# A nanobody against a KTSC domain-containing protein

A tryptophan in a helical stretch was the most distinctive residue of the binding site on this target, a KTSC domain-containing protein from Methylococcaceae. The binder was a 119-residue nanobody (VHH). Every structure and every effect on binding here was computed, not measured.

Target sequence: MPELSEPVAVVAEGAEFALLSYGDGSTYALRAKEEHSAVYFEGEERDAFLAEYESVKSQYPGYTADQVLAQLWDQGGYSWMAVHDDEL

Starting nanobody: EVQLVESGGGLVQAGGSLRLFCAASGFIVSNYPMAWLRQAPGKRREWVALITPSGRTRYAKSVKDRFTISRDNAKNTVSLQMNSLKPEDTAIYFCAKRDYFGGGSGESWGQGTQVTVSS

Predicted complex (target, then binder):
Amino acid sequence: MPELSEPVAVVAEGAEFALLSYGDGSTYALRAKEEHSAVYFEGEERDAFLAEYESVKSQYPGYTADQVLAQLWDQGGYSWMAVHDDEL
Amino acid sequence: EVQLVESGGGLVQAGGSLRLFCAASGFIVSNYPMAWLRQAPGKRREWVALITPSGRTRYAKSVKDRFTISRDNAKNTVSLQMNSLKPEDTAIYFCAKRDYFGGGSGESWGQGTQVTVSS
């Protein structure tokens, strides 16, 4: 698990979720703010996740950042993969 | 009423195989994200495998290429085929359902089935 204190970019953010980029873009995190939890992606898993993210945006162009990220969190099953901040 | 009943656990030697089954009632398994979780003594419950409504599967790193999650929509069941079992796979295995989309009430799971892998 990457242990980063500051992201280099906020790719998308709403009140409930954020998609953050760390390092020089090597690591991304899908964060659920109220759950104090995130899923971290590197390498091929990062690339696959980002493709899914773009697919959801394309399929639902009227969705807010929270709606897009919630779709991934809930229907994509990513919530089960998440690590609570205290578990690191 | 949502019910999940796991079965198929048992004692097996390292290197062996088991297949777990989850019988679901009160909902249609193909409409929800479904998962297998496990809890070893003294450890937190951890995610093992998941299958999405579209049929996409994902696996925890420790079980990838050894375990396969599948579902049988006609029988309304979810299965976990476990190959090349190791002593560290010893745990109670739970079948879990994610609630409706949109940050609902969380998840449901059954009472679990014990898997014990001896060396």

Numbering runs sequentially along each chain and follows no antibody scheme. Residues are the binder's unless assigned to the target.

At the start, that tryptophan, target Trp80, lay against Pro33 and Ala35 of CDR1, framework Trp47, Leu50 of CDR2 and Arg98 of CDR3, and hydrogen-bonded to Glu107 of CDR3. Arg56 and Arg58 of CDR2 formed salt bridges with target Glu52. Each variant was built on, and compared with, the incumbent, meaning the best design so far.

## 1. Ser54 to Arg

Engineered into the starting design, Ser54 to Arg preserved predicted binding. The CDR2 serine had no steady contact, and the longer arginine only grazed target Gln59. The change was not kept.

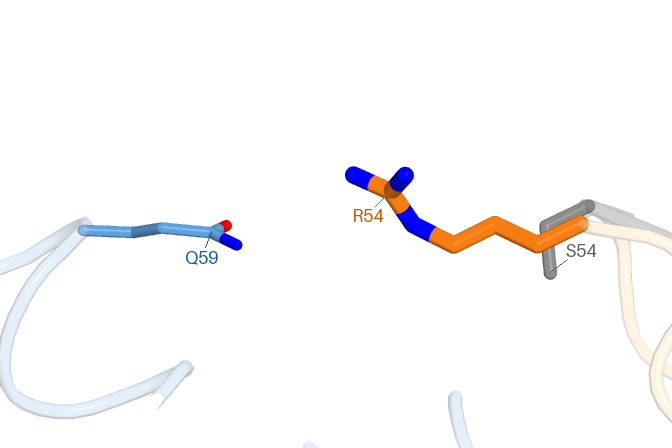
Ser54 to Arg beside target Gln59, with the old side chain gray, the new one orange and the target blue. In every panel, a dashed line is a polar contact in that particular model; a bond that most other predictions lack is treated as absent in the text.

## 2. Phe101 to Met

The Phe101 to Met variant brought no predicted gain or loss. This CDR3 position went from no settled contact to brushing target Asp74, so it probably lay too far out to matter. The starting design remained the incumbent.

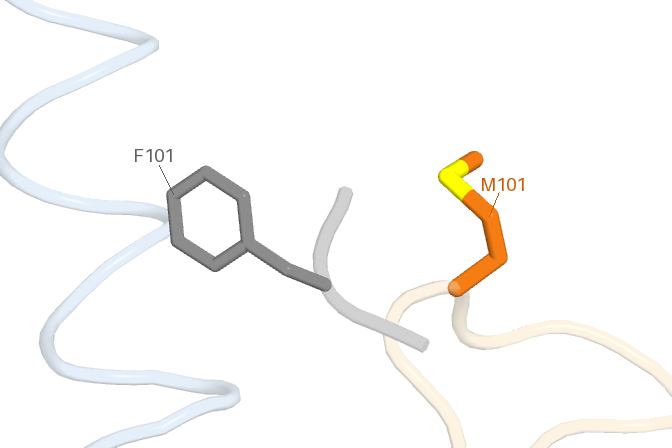
Phe101 to Met, with the old binder laid onto the new pose and no target residue near enough to draw.

## 3. Ser54 to Arg, Arg58 to Phe, Arg98 to Lys

The computed outcome of Ser54 to Arg, Arg58 to Phe and Arg98 to Lys was a far more stable complex. All three were carried forward.

Besides its salt bridge, Arg58 had hydrogen-bonded to target Tyr78 and rested on target Tyr78 and Met81. Phe58 gave up the polar bonds but extended the packing to target Phe41, Glu45, Ala48 and Phe49, a largely hydrophobic patch suited to an aromatic ring. Lys98, like the arginine before it, hydrogen-bonded to target Ser79 and lay on target Trp80. Arg54 only skimmed target Glu52, Ser55 and Gln59.

The pose also shifted: Pro33 moved from target Trp80 to target Gly76 and Gly77, and Leu50 reached target Tyr78. Phe58 was a plausible source of the gain, but it was never tested alone.

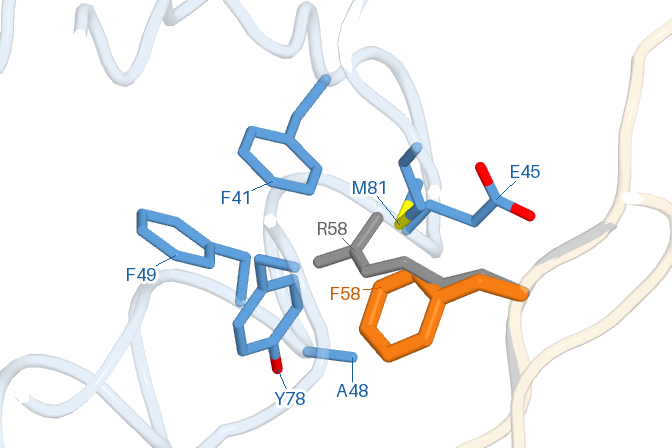
Arg58 to Phe among target Phe41, Phe49, Tyr78 and Met81, with the old binder laid onto the new pose.

## 4. Pro33 to Arg, Arg54 to Tyr, Phe58 to Tyr

Together, Pro33 to Arg, Arg54 to Tyr and Phe58 to Tyr sharply lowered this binder's predicted affinity. No reliable pose emerged, leaving the new contacts unknown. Arginine may have been too large where Pro33 met target Gly76 and Gly77, though either other change could have contributed.

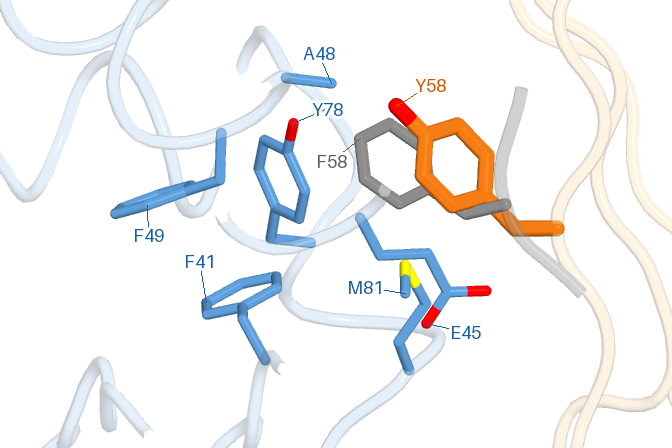
Phe58 to Tyr near target Phe41, Phe49, Tyr78 and Met81.

## 5. Tyr59 to Arg, Lys98 to Glu, Gly104 to Lys

The variant with Tyr59 to Arg, Lys98 to Glu and Gly104 to Lys was expected to bind more weakly than the incumbent. Position 59 in CDR2 kept its backbone hydrogen bond to target Glu45, and position 104 in CDR3 still had no steady contact. Glu98 stayed on target Trp80 but lost the hydrogen bond to target Ser79. That loss, or a new negative charge facing an acidic target, may have been the cost.

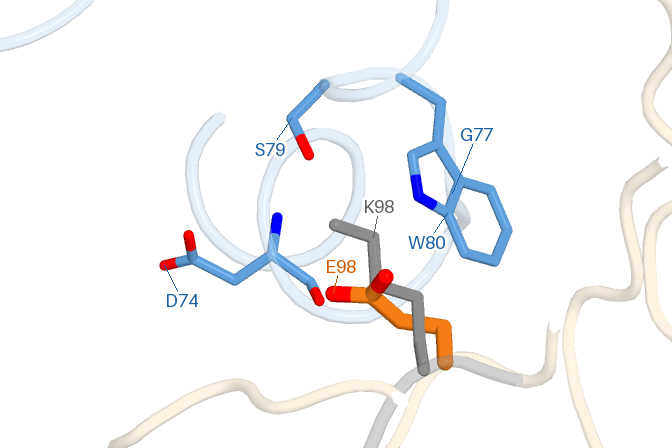
Lys98 to Glu with target Asp74, Gly77, Ser79 and Trp80.

## 6. Pro33 to Ala

Next to the incumbent, the Pro33 to Ala variant was predicted to bind better, and it became the new incumbent. Proline had covered target Gly76 and Gly77, whereas alanine met only the first. The added packing appeared in CDR2, with Thr52 on target Tyr78 and Arg54 on target Glu52 and Ser55. A smaller residue facing the glycines perhaps let the neighboring loop settle closer.

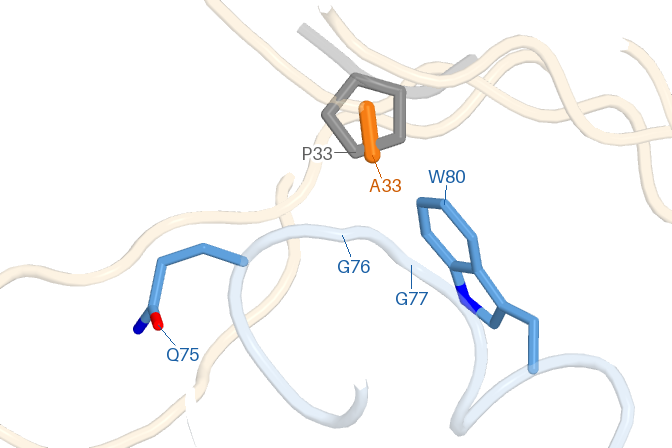
Pro33 to Ala with target Gln75, Gly76, Gly77 and Trp80.

## 7. Glu107 to Asp

Introduced into the incumbent, Glu107 to Asp preserved modelled binding and was not adopted. The shorter acid kept the hydrogen bond to target Trp80 but no longer packed against it. Framework Leu37 also left that tryptophan, while Lys98 gained contact with target Asp74. The hydrogen bond may have mattered more than side-chain length.

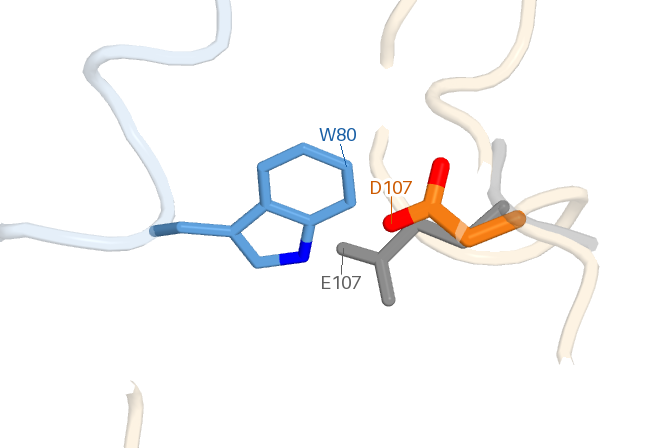
Glu107 to Asp beside target Trp80.

## 8. Leu50 to Arg

The Leu50 to Arg variant was dropped, with far worse predicted binding. Leucine had nestled against target Gly77, Tyr78, Trp80 and Met81, and the variant could not be placed with confidence. This mostly nonpolar center of the interface probably could not accommodate a long, charged side chain.

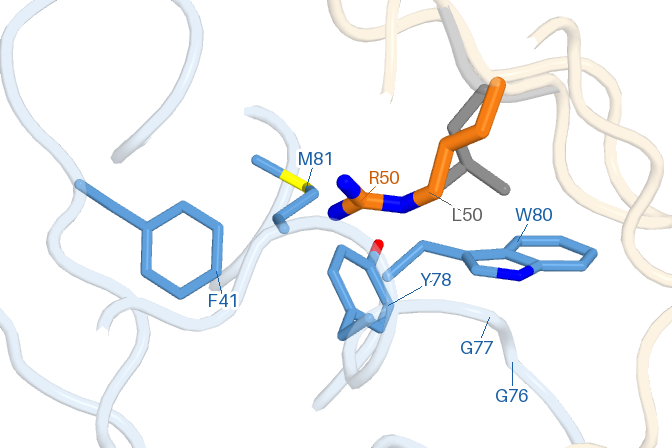
Leu50 to Arg, laid onto the earlier pose, among target Gly77, Tyr78, Trp80 and Met81.

## 9. Ala96 to Phe

The modelled outcome of Ala96 to Phe was a greatly destabilized complex, with no dependable pose. Alanine, at the base of CDR3, had sat directly against target Trp80. A phenyl ring there probably competed for the space the tryptophan occupied.

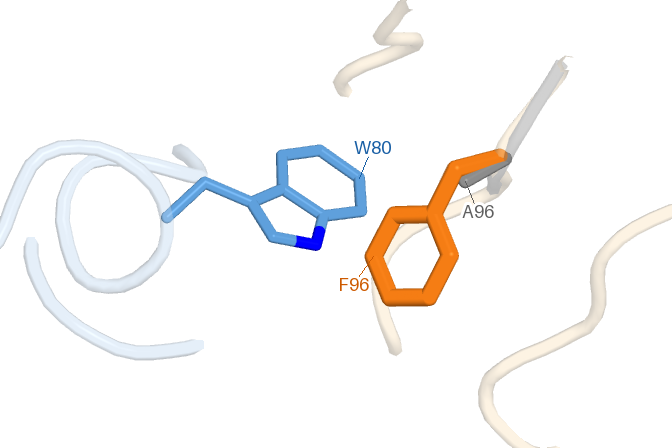
Ala96 to Phe, laid onto the earlier pose, beside target Trp80.

## 10. Leu50 to Ile, Ala96 to Leu, Glu107 to Ser

Combining Leu50 to Ile, Ala96 to Leu and Glu107 to Ser greatly lowered computed affinity. Ile50 held target Trp80 and Met81 but lost target Gly77 and Tyr78. Leu96 still packed against target Trp80, while Ser107 lost the hydrogen bond and hardly reached it. The pose shifted, moving Ala33 onto target Gln75 and breaking the hydrogen bond between Thr52 and target Glu52. All three changes reshaped the tryptophan's pocket, so none could be singled out.

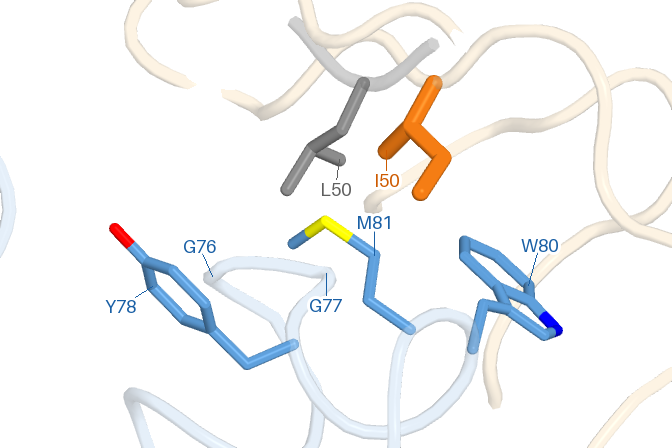
Leu50 to Ile with target Gly77, Tyr78, Trp80 and Met81.

## 11. Arg54 to Ile, Arg56 to Lys, Ser105 to Tyr

The variant carrying Arg54 to Ile, Arg56 to Lys and Ser105 to Tyr was expected to show weaker binding than the incumbent. Ile54 lay on target Glu52 and hydrogen-bonded to it through the backbone, but lost arginine's packing on target Ser55 and hydrogen bond to target Gln59. Position 56 moved from target Glu52 to target Ala48. In CDR3, Tyr105 merely brushed target Asp74, where serine had packed. Several small losses at the rim may have added up.

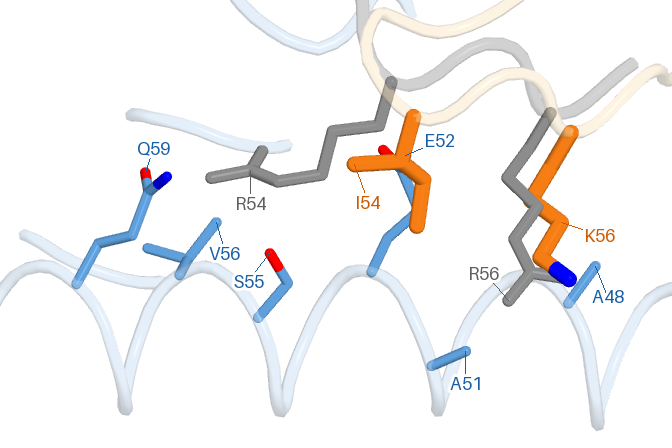
Arg54 to Ile and Arg56 to Lys along target Ala48, Glu52, Ser55 and Gln59.

## 12. Met34 to Tyr, Phe58 to His, Tyr100 to His

Next to the incumbent, the variant with Met34 to Tyr, Phe58 to His and Tyr100 to His was predicted to bind about equally well, and was not kept. Positions 34 and 100 still only grazed target Trp80 and Gln75, respectively. His58 retained the phenylalanine's packing except on target Phe41, and added hydrogen bonds to target Glu45 and Tyr78. Those bonds, and a new salt bridge from Arg54 to target Glu52, may have offset the smaller ring.

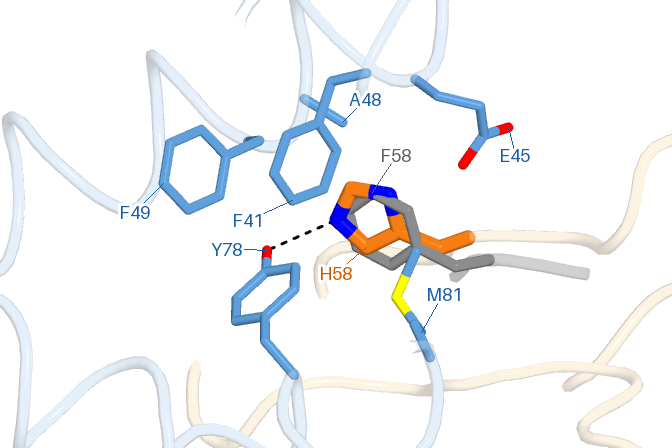
Phe58 to His with target Phe41, Glu45, Phe49 and Tyr78.

## 13. Arg54 to Lys, Phe58 to Tyr, Tyr59 to Asp

Built into the incumbent, Arg54 to Lys, Phe58 to Tyr and Tyr59 to Asp loosened predicted binding. Lys54 hydrogen-bonded to target Ser55 instead of target Gln59. Tyr58 gained hydrogen bonds to target Tyr78 and the backbone of target Phe49, but lost packing on target Ala48 and Phe49. Asp59 replaced a backbone hydrogen bond to target Glu45 with a nearby like charge, and framework Lys64 lost its salt bridge to the same glutamate. Repulsion was a plausible contributor.

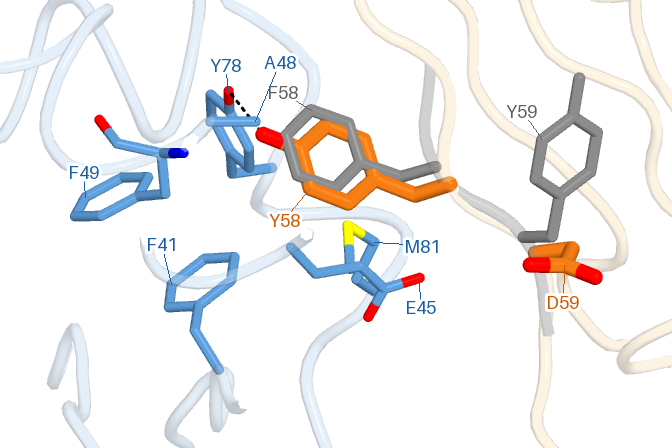
Phe58 to Tyr and Tyr59 to Asp near target Glu45, Ala48, Phe49 and Tyr78.

## 14. Ala33 to Tyr, Leu50 to Asn, Arg56 to Tyr

The variant with Ala33 to Tyr, Leu50 to Asn and Arg56 to Tyr was discarded, with much worse computed binding. Both tyrosines added contacts: Tyr33 hydrogen-bonded to target Glu52 and reached target Tyr78, while Tyr56 spread onto target Ala48 and Ala51. Asn50, however, traded all of leucine's packing for a hydrogen bond to the backbone of target Gly77, and framework Arg44 lost its salt bridge to target Glu87. The added contacts apparently could not replace the hydrophobic center.

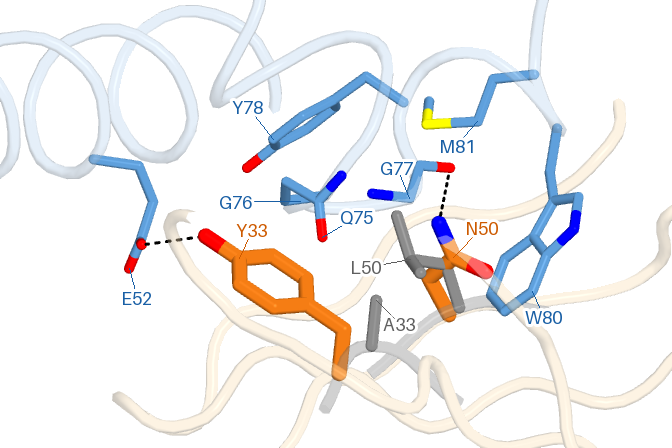
Leu50 to Asn and Ala33 to Tyr with target Glu52, Gly76, Gly77, Tyr78 and Trp80.

## 15. Arg54 to His, Ala96 to Lys, Lys98 to Trp

The predicted outcome of Arg54 to His, Ala96 to Lys and Lys98 to Trp was a far less stable complex, with no trustworthy pose. Ala96 and Lys98 had both lined the pocket for target Trp80, so larger residues may have crowded it. Histidine may also have fallen short of target Gln59, which Arg54 had reached.

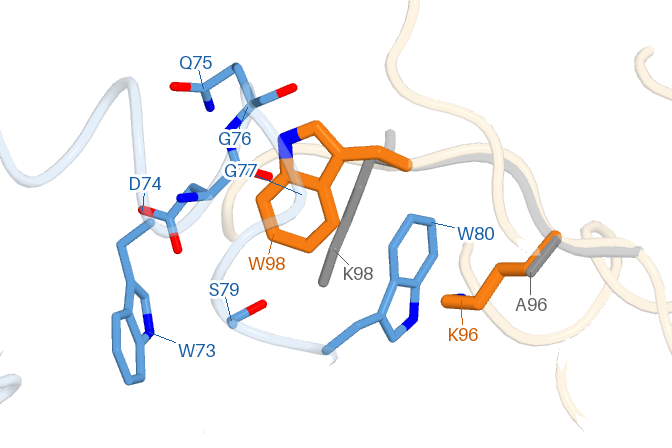
Lys98 to Trp and Ala96 to Lys, laid onto the earlier pose, near target Gly77, Ser79 and Trp80.

## 16. Arg54 to His, Phe58 to Val, Lys98 to Thr

In this binder, Arg54 to His, Phe58 to Val and Lys98 to Thr lowered predicted affinity steeply and left the pose uncertain. Each change shortened a contacting side chain. Valine probably could not span the patch around target Phe49 and Tyr78, and threonine may not have reached target Ser79.

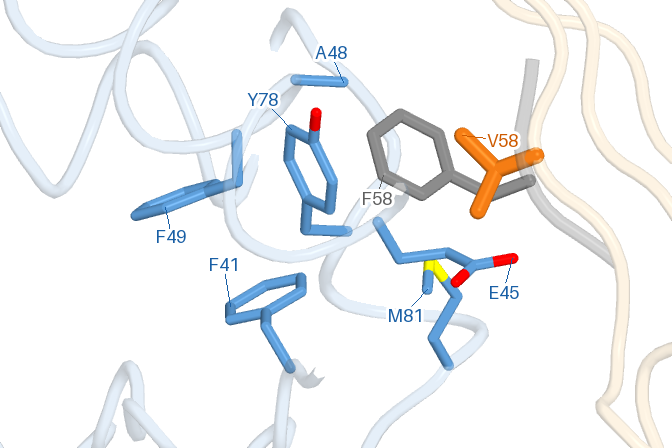
Phe58 to Val with target Phe41, Phe49, Tyr78 and Met81.

## 17. Leu50 to Asn, Lys98 to Ser, Glu107 to Ser

The variant with Leu50 to Asn, Lys98 to Ser and Glu107 to Ser was expected to bind far more weakly than the incumbent. It had no reliable placement. All three replaced residues had packed around target Trp80, with Lys98 and Glu107 also supplying hydrogen bonds. Small polar substitutes presumably left the tryptophan poorly enclosed.

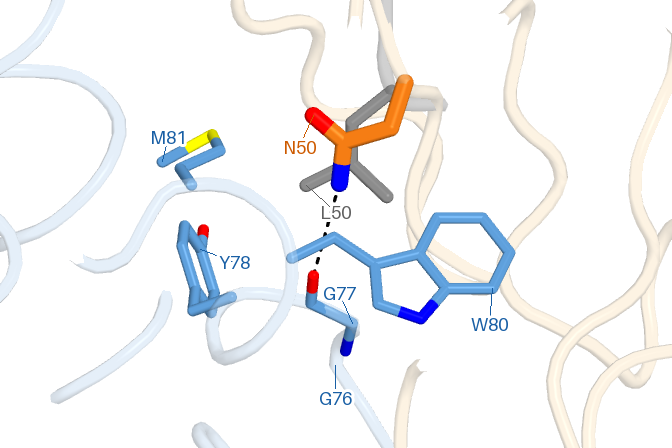
Leu50 to Asn with target Gly77, Tyr78, Trp80 and Met81.

## 18. Ala33 to Leu, Leu50 to Phe, Thr52 to Leu

Beside the incumbent, the variant with Ala33 to Leu, Leu50 to Phe and Thr52 to Leu was modelled as binding far worse, with its pose unresolved. The replaced residues had fitted against the target's Gly76 to Tyr78 stretch, where extra bulk probably lacked room, however hydrophobic it was. Leucine also lacked the hydroxyl that suited Thr52 to hydrogen bonding with target Glu52.

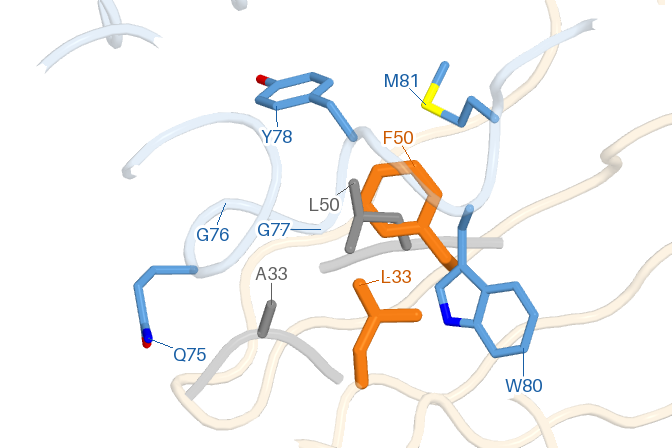
Leu50 to Phe and Ala33 to Leu with target Gly76, Gly77, Tyr78 and Trp80.

## 19. Ala35 to Met

Engineered into the incumbent, Ala35 to Met greatly loosened predicted binding, and no convincing pose was found. Like Ala96, this alanine had directly contacted target Trp80. Methionine probably filled space that the indole ring needed.

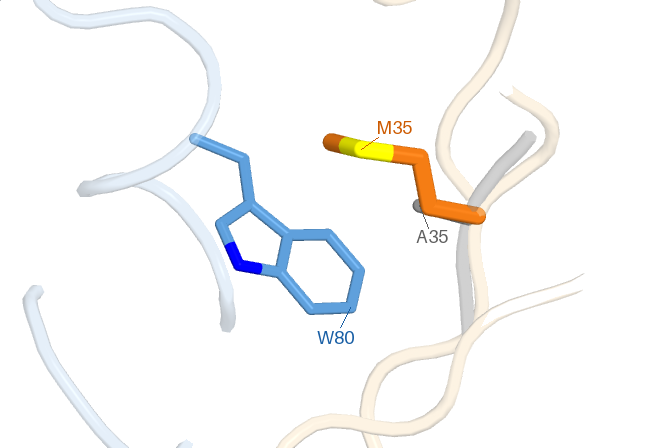
Ala35 to Met beside target Trp80.

## The resulting design

Variant 6 was the best overall, carrying Pro33 to Ala, Ser54 to Arg, Arg58 to Phe and Arg98 to Lys. It was predicted to bind far better than the starting design, with a confidently modelled interface.

Final sequence: EVQLVESGGGLVQAGGSLRLFCAASGFIVSNYAMAWLRQAPGKRREWVALITPRGRTFYAKSVKDRFTISRDNAKNTVSLQMNSLKPEDTAIYFCAKKDYFGGGSGESWGQGTQVTVSS

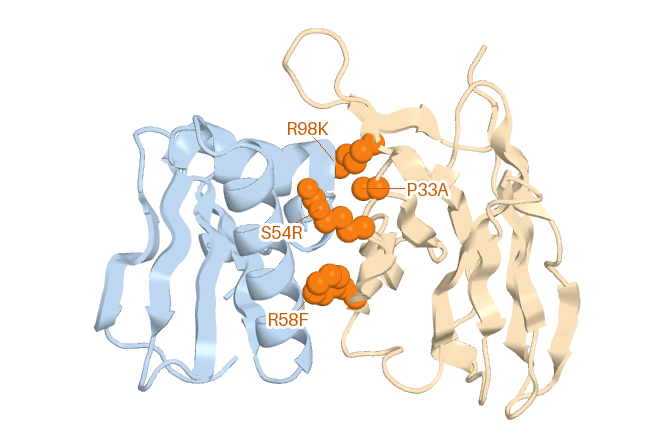
The whole final complex, with the target pale blue, the binder pale orange and the side chains that differ from the start as orange spheres.

## What this target wanted from a binder

The predictions favored a close-fitting pocket for target Trp80, lined by Ala35, Leu37, Trp47, Leu50, Ala96, Lys98 and Glu107. Single changes gave the clearest warnings: avoid bulk at 35 and 96, and arginine at 50. Every variant replacing Leu50 fared far worse, although most carried other changes. Lysine at 98 combined packing with a hydrogen bond to target Ser79, and either acid served at 107.

At 58, the predictions favored a flat ring on the patch around target Phe49, Tyr78 and Met81. Phenylalanine was retained and histidine was tolerated in combination, while tyrosine and valine appeared only in combinations predicted to be weaker. Opposite target Gly76, they favored a small alanine at 33.

At the rim, the favored design met target Glu52, Gln59, Glu45 and Glu87 with Thr52, Arg54, Lys64 and Arg44, respectively. That suggested keeping hydrogen-bond donors and positive charges there and, on evidence from combined changes only, avoiding acids at 59 and 98.